Mutations in a minibinder against a GIY-YIG domain-containing protein

The starting design was an 88-residue minibinder, with two helices joined by a long connector whose short strand lay alongside a strand of the target. The target was a GIY-YIG domain-containing protein from Planctomycetota, possibly one domain of a longer chain. All structures and outcomes described here were predicted, and none was measured experimentally.

Target sequence: MSRISTVKFTGKSGVAYPFDVYPYDMFWDEGMAGVYFVSNRHKAKTKKFTHQSLLIGETGDMQREFREHPKSGELTKLKANMICVCRKNSPEQRKKIAEDLIAAYEPPCN

Starting design: QAQAKAQLKAEMQANLDRAKKYLYQMENGEGPEPKPGEALLPNYVTVEEKVGSKADYLKELKELDKKAKKNLKIRLKELEEKLKKKKQ

Binder V45 and V47 formed backbone hydrogen bonds with target H51 and F49, while their side chains rested against target V7, F9 and Y105. Binder E49 formed a salt bridge with target R41, and binder K50 and G52 paired with the backbone of target T6 and I4. The first helix lay over target P23, and the second reached target S2.

1. Y22Q, K67R and N71Q together gave a large predicted gain over the starting design. In the first helix, Q22 kept the tyrosine's contact with target P23 and added hydrogen bonds to target D25 and the Y24 backbone. Positions 67 and 71 in the second helix had lacked steady contacts. Both now met target F27, with R67 also forming a salt bridge to target D29 and Q71 bonding to the target W28 backbone. The pose shifted, bringing binder M12 and N15 against target F27. No single mutation could be credited, and all three were carried forward in the running best.

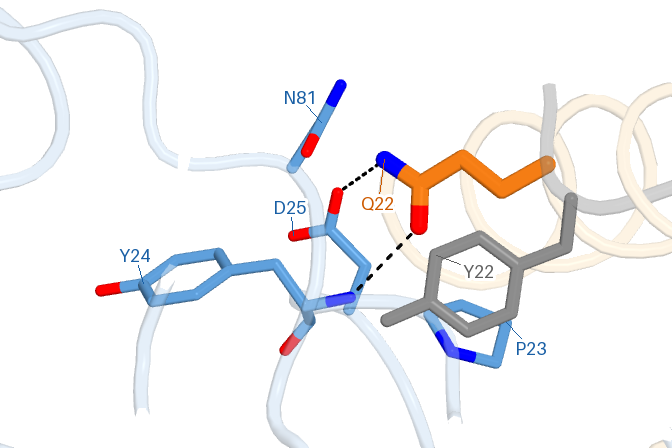
Y22Q near target P23, Y24, D25 and N81, with the old binder laid onto the new pose (old side chain gray, new one orange, target residues blue). Throughout, dashed lines are the polar contacts of just the one model drawn; the description keeps to bonds found in a majority of the models.

2. With A19M, D56A and R75H, predicted binding was greatly reduced. M19 in the first helix extended the alanine's contact with target D25 to target M26. In the second helix, A56 gave up marginal contacts and H75 largely withdrew from target R67. Binder N15 and L16 lost target F27, possibly because the longer methionine displaced that loop.

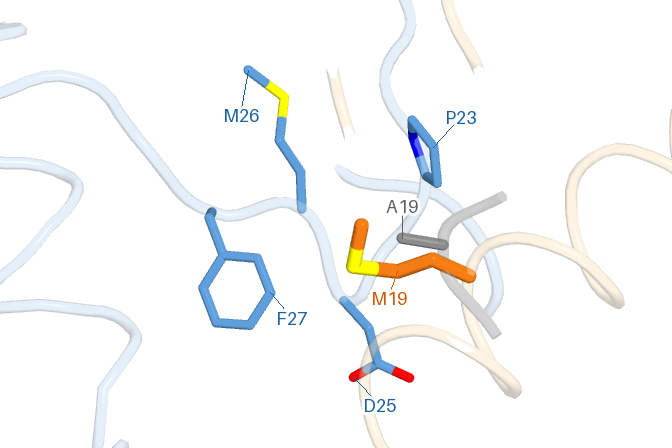
A19M with target P23, D25, M26 and F27.

3. The variant carrying Q22V, K70L and R75N came out far behind in the prediction. Valine could not make the side-chain hydrogen bonds of Q22 to target Y24 and D25. In the second helix, L70 lost a salt bridge to target E30 and N75 lost contact with target R67. The pose shifted, and any of these losses may have contributed.

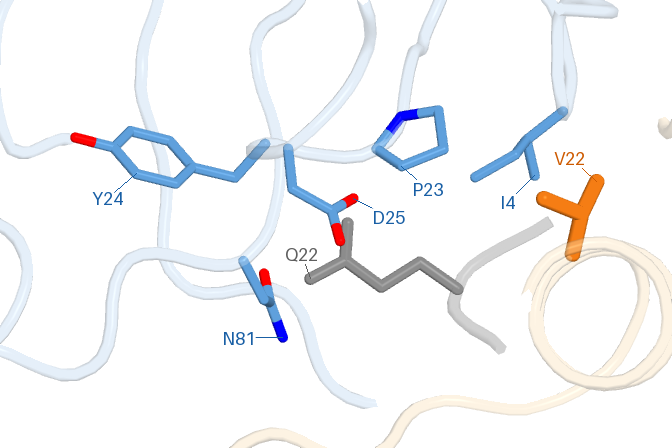
Q22V with target I4, P23, Y24, D25 and N81.

4. P32I, T46N and E49D, all in the connector, made the modelled interface deteriorate sharply. Residue 32 moved from target H42 and K43 to target T50, to which N46 still hydrogen-bonded. D49 kept the salt bridge to target R41 but lost target H51 and V7, plausibly because aspartate is shorter. Removing the rigid proline may also have encouraged the accompanying shift in pose.

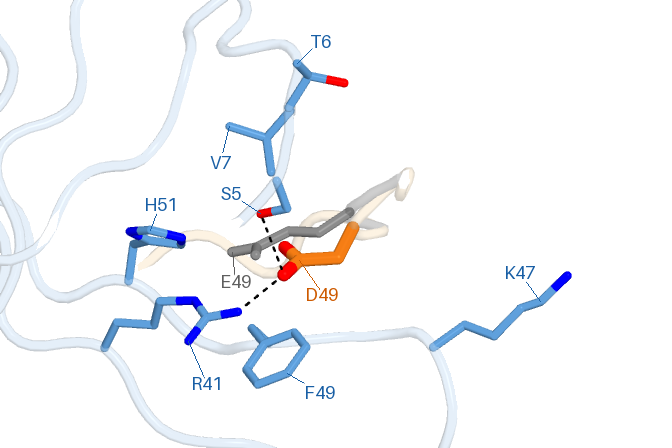
E49D with target S5, V7, R41, F49 and H51.

5. E38K produced a large predicted loss. This loop glutamate had only grazed target H42, and the lysine found no steady partner. Nearby, binder P32 exchanged a backbone hydrogen bond with target K43 for one with target H42. A positive charge may suit this basic stretch poorly, but the direct contacts did not explain the size of the loss.

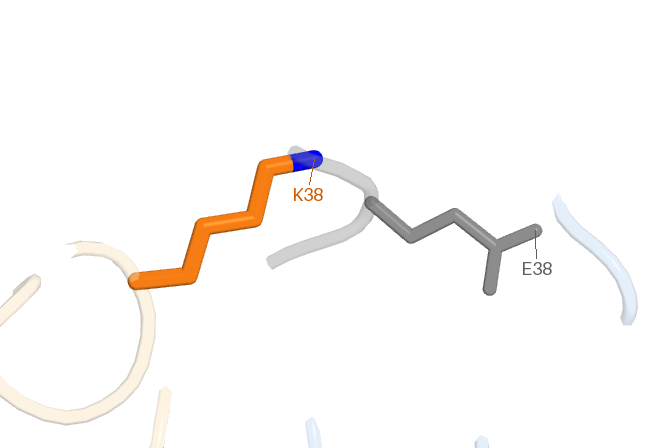
E38K, with the old binder laid onto the new pose and no target residue near enough to draw.

6. M12A left predicted binding much reduced. The methionine, in the first helix, had lain against target F27, whereas alanine made no steady contact. The pose shifted, and binder N15 and L16 also left F27. This single mutation suggested that a sizeable nonpolar side chain here helped hold the helix against the ring.

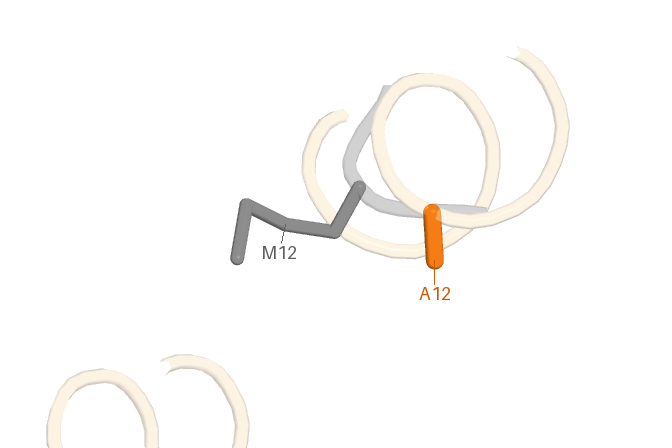
M12A, with the old binder laid onto the new pose and no target residue within drawing range.

7. R18A, L41Q and V51I together came out behind in the prediction. A18 in the first helix lost the arginine's salt bridge to target D25, and the bonds from binder N15 and Q22 to that residue also disappeared. In the loops, Q41 and I51 made only glancing contacts. A weakened polar network around target D25 seemed the likeliest cause, although R18A was not tested alone.

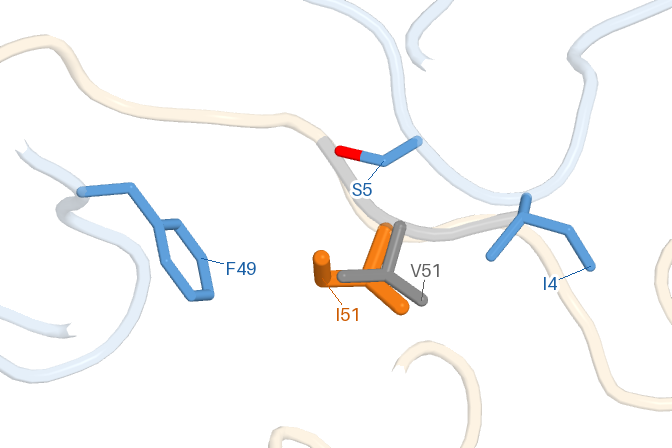
V51I with target I4, S5 and F49.

8. After A68S, the modelled interface deteriorated greatly. The alanine in the second helix had sat against target F27, which serine scarcely reached. Binder N15 and Q22 also lost their hydrogen bonds to target D25. A hydroxyl group was probably a poor fit in the nonpolar surroundings of the ring.

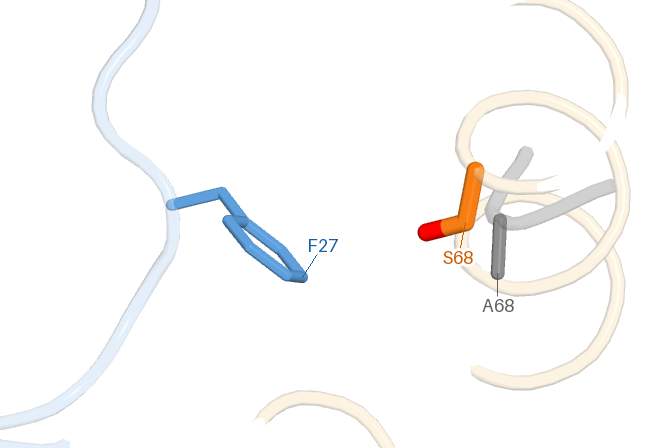
A68S beside target F27, with the old binder laid onto the new pose.

9. Q22N gave a large predicted loss. Asparagine still touched target P23 and bonded to the target Y24 backbone, and it newly contacted target N81, but it lost the hydrogen bond to target D25. Since the two amides differ by only a methylene group, the reach of glutamine appeared to matter.

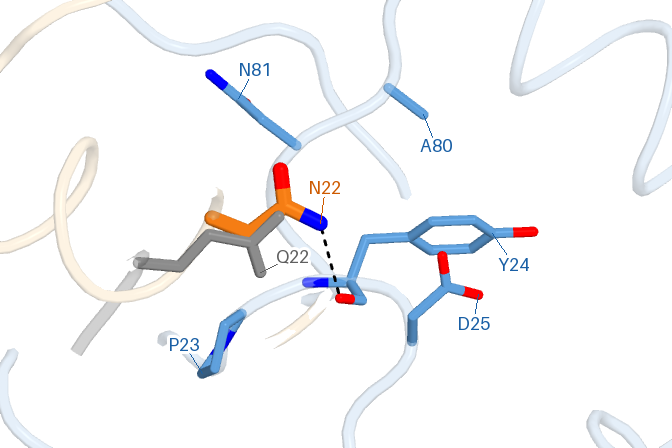
Q22N with target P23, Y24, D25, A80 and N81.

10. A19Y, K50S and E60T put the variant far behind in the prediction. Y19 spread from target D25 onto target P23 and M26, while binder N15 and Q22 lost bonds to that loop's backbone. S50 preserved the pairing with target T6. In the second helix, T60 lost the glutamate's bond to target S2 and its contacts with target I4 and M26. Crowding at position 19 would also fit variant 2, but neither variant isolated it.

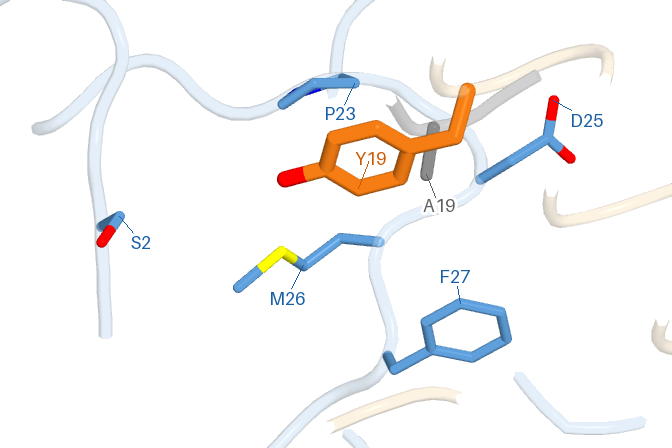
A19Y with target S2, P23, D25, M26 and F27.

11. With V45F, predicted binding was improved. The phenylalanine kept the strand's backbone pairing with target H51 and the valine's contacts with target F9 and Y105, and it also pressed against target F37 and H51. The ring apparently filled an aromatic pocket that valine had only partly occupied. Binder P32 and E33 lost their links to target K43, but the variant became the running best, adding F45 to Q22, R67 and Q71.

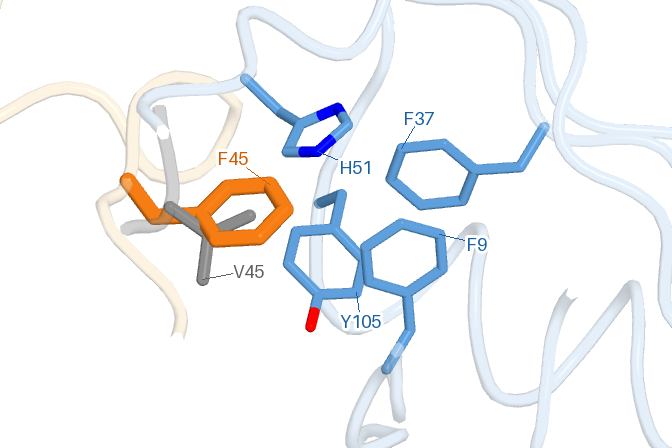
V45F with target F9, F37, H51 and Y105.

12. R67E, A68Y and R75D, all in the second helix, caused a large predicted loss. None of the new residues held a steady contact, so the links from these positions to target M26, F27, D29 and R67 were gone. Glutamate may have been repelled by target D29, and tyrosine may have been too large for the alanine's place beside target F27.

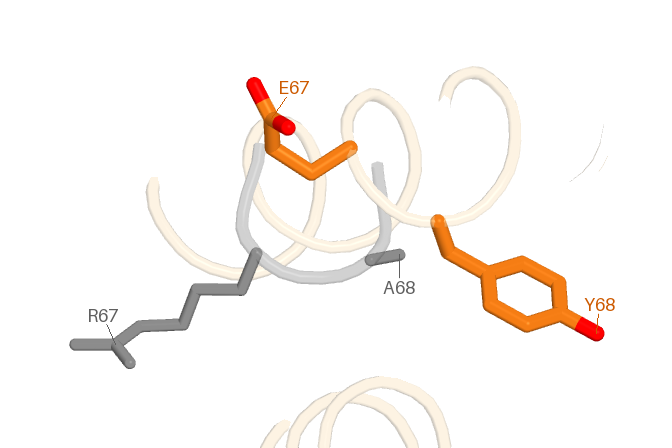
R67E and A68Y, with the old binder laid onto the new pose and no target residue near enough to draw.

13. M26I, E38I and V51I left predicted binding essentially unchanged. In the first helix, I26 reproduced the methionine's contacts with target I4, V21, Y22, P23 and M82, suggesting that this nonpolar patch accepted either side chain. I38 moved closer to target Q52, and I51 kept target F49 while trading target K47 for S5. These mutations were not carried forward.

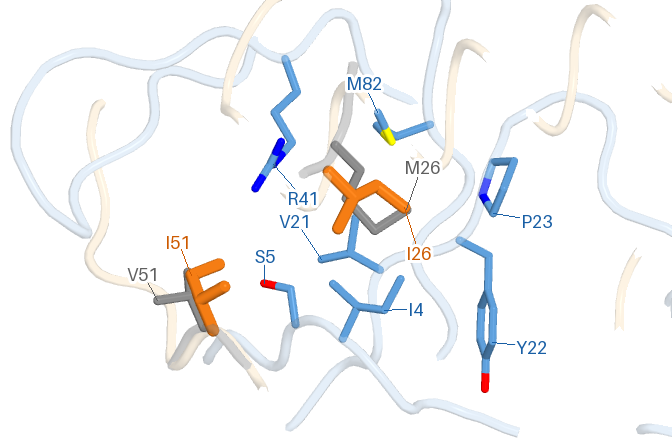
M26I and V51I with target I4, S5, V21, Y22, P23, R41 and M82.

14. Y44D made the modelled interface deteriorate severely. The aspartate kept this strand position's contact with target T50 and added target Q52, so the local contacts did not account for the result. Farther away, binder N15, R18 and Q22 lost contacts with target Y24 and D25. The low strand propensity of aspartate was one possible cause.

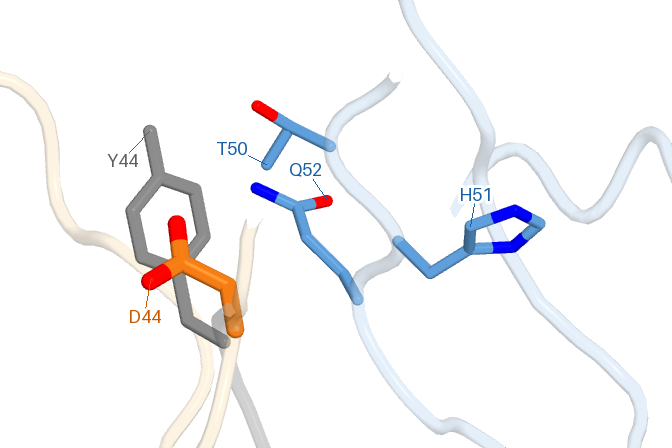
Y44D with target T50, H51 and Q52.

15. M12L, N15R and Q22S, all in the first helix, gave a predicted loss. L12 still met target F27. R15 kept the bond to the target D25 backbone and added others to the backbone of target M26, F66 and R67. S22, however, retained only target P23 and lost the glutamine's hydrogen bonds, which may have outweighed the arginine's additions.

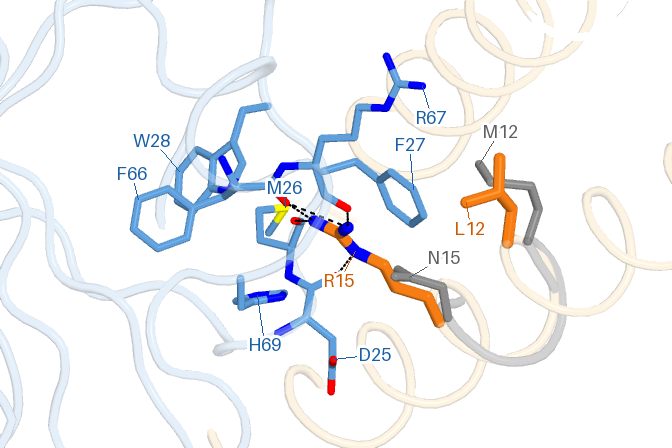
N15R and M12L with target D25, M26, F27, F66 and R67.

16. Q22F came out far behind in the prediction. The ring stayed in contact with target P23 but lay toward target S2, R3 and I4, leaving target Y24 and D25. Binder M12 and N15 lost target F27. As with the other residues tried here, failure to reproduce the full hydrogen bonding of glutamine was the probable explanation.

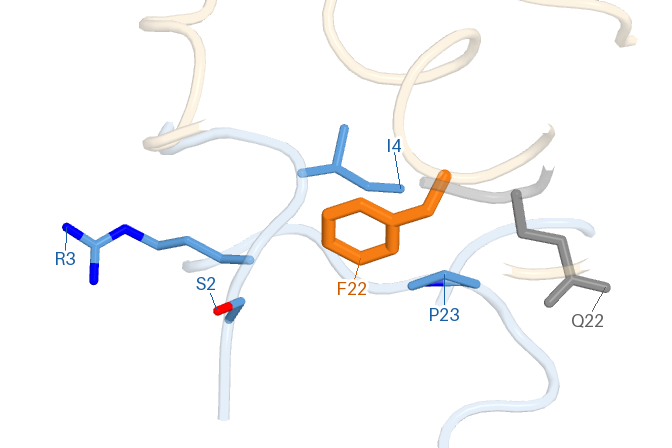
Q22F with target S2, R3, I4 and P23, the old binder laid onto the new pose.

17. K50F sharply reduced predicted binding. The loop lysine had paired with target T6 through its backbone, but the variant could not be placed reliably on the target, leaving no new contacts to interpret. Phenylalanine can in principle form the same backbone bonds, so the cause remained unclear.

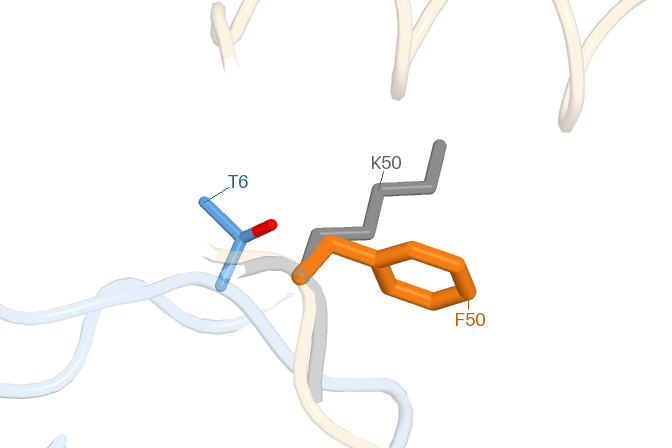
K50F with target T6.

18. L64Q resulted in a large predicted loss. The leucine in the second helix had only brushed target M26 and F27, whereas glutamine lay against both and bonded to the F27 backbone. Meanwhile, binder N15, R18 and A19 lost contacts with target D25. The new local bond may have come at the expense of the first helix's fit.

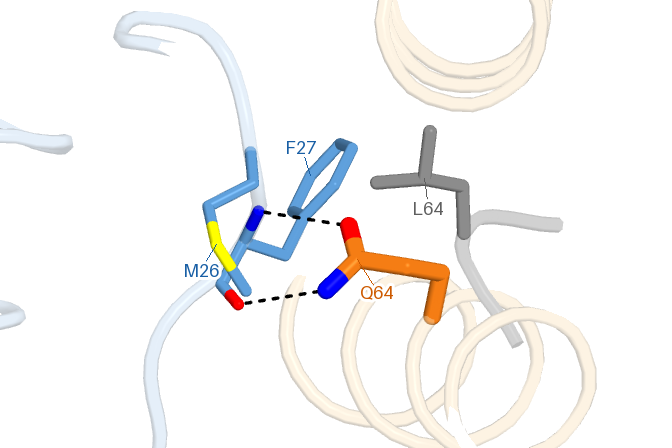
L64Q with target M26 and F27.

19. With M12V, V51F and R67M, the variant fell far behind in the prediction. No dependable binding arrangement emerged. Previously, binder M12 and R67 had both contacted target F27, and binder V51 had rested on target K47 and F49. Methionine could not supply the arginine's salt bridge to target D29, but the effects of the three mutations could not be separated.

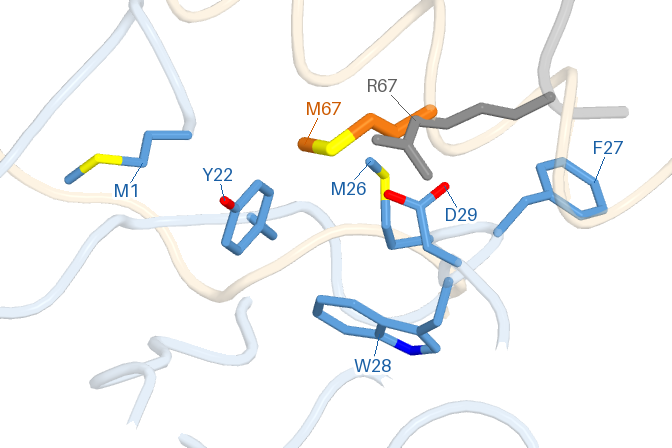
R67M with target M1, Y22, M26, F27, W28 and D29, the variant laid onto the earlier design's pose.

The best design overall was variant 11, carrying Y22Q, V45F, K67R and N71Q. It came out far ahead of the starting design in the prediction, and its interface was modelled with confidence.

Final design: QAQAKAQLKAEMQANLDRAKKQLYQMENGEGPEPKPGEALLPNYFTVEEKVGSKADYLKELKELDKRAKKQLKIRLKELEEKLKKKKQ

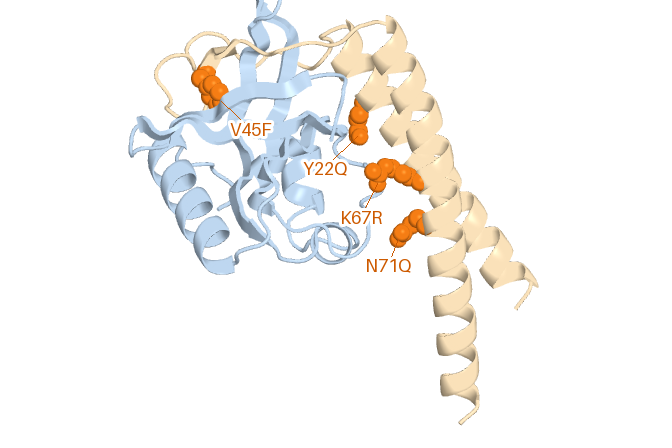
The final complex, with the target pale blue, the binder pale orange and side chains that differ from the start shown as orange spheres.

The predictions favored a binder that gripped both the target's strands and its Y24 to D29 loop. Along the strands, this meant backbone pairing through the binder's connector, phenylalanine at position 45 among target F9, F37, H51 and Y105, and probably glutamate at 49 to reach both target R41 and H51. The nonpolar patch around target P23 and M82 accommodated methionine or isoleucine at binder position 26.

At the target loop, the predictions favored glutamine at binder position 22, supported by N15 and R18 in a polar network around target D25. Target F27 was best served by a sizeable nonpolar residue at binder position 12 and alanine at 68. Binder R67, paired with target D29, and binder Q71 completed this site, although neither was tested alone.

The predictions disfavored replacing binder Q22, truncating M12, placing polar residues at 64 or 68, and introducing lysine at 38, aspartate at 44 or phenylalanine at 50. Bulky residues at 19 and loss of the positive charge at 67 also fared poorly, though only in combination with other mutations. Extra local contacts brought no predicted gain when the first helix lost part of its hold on target D25 or F27.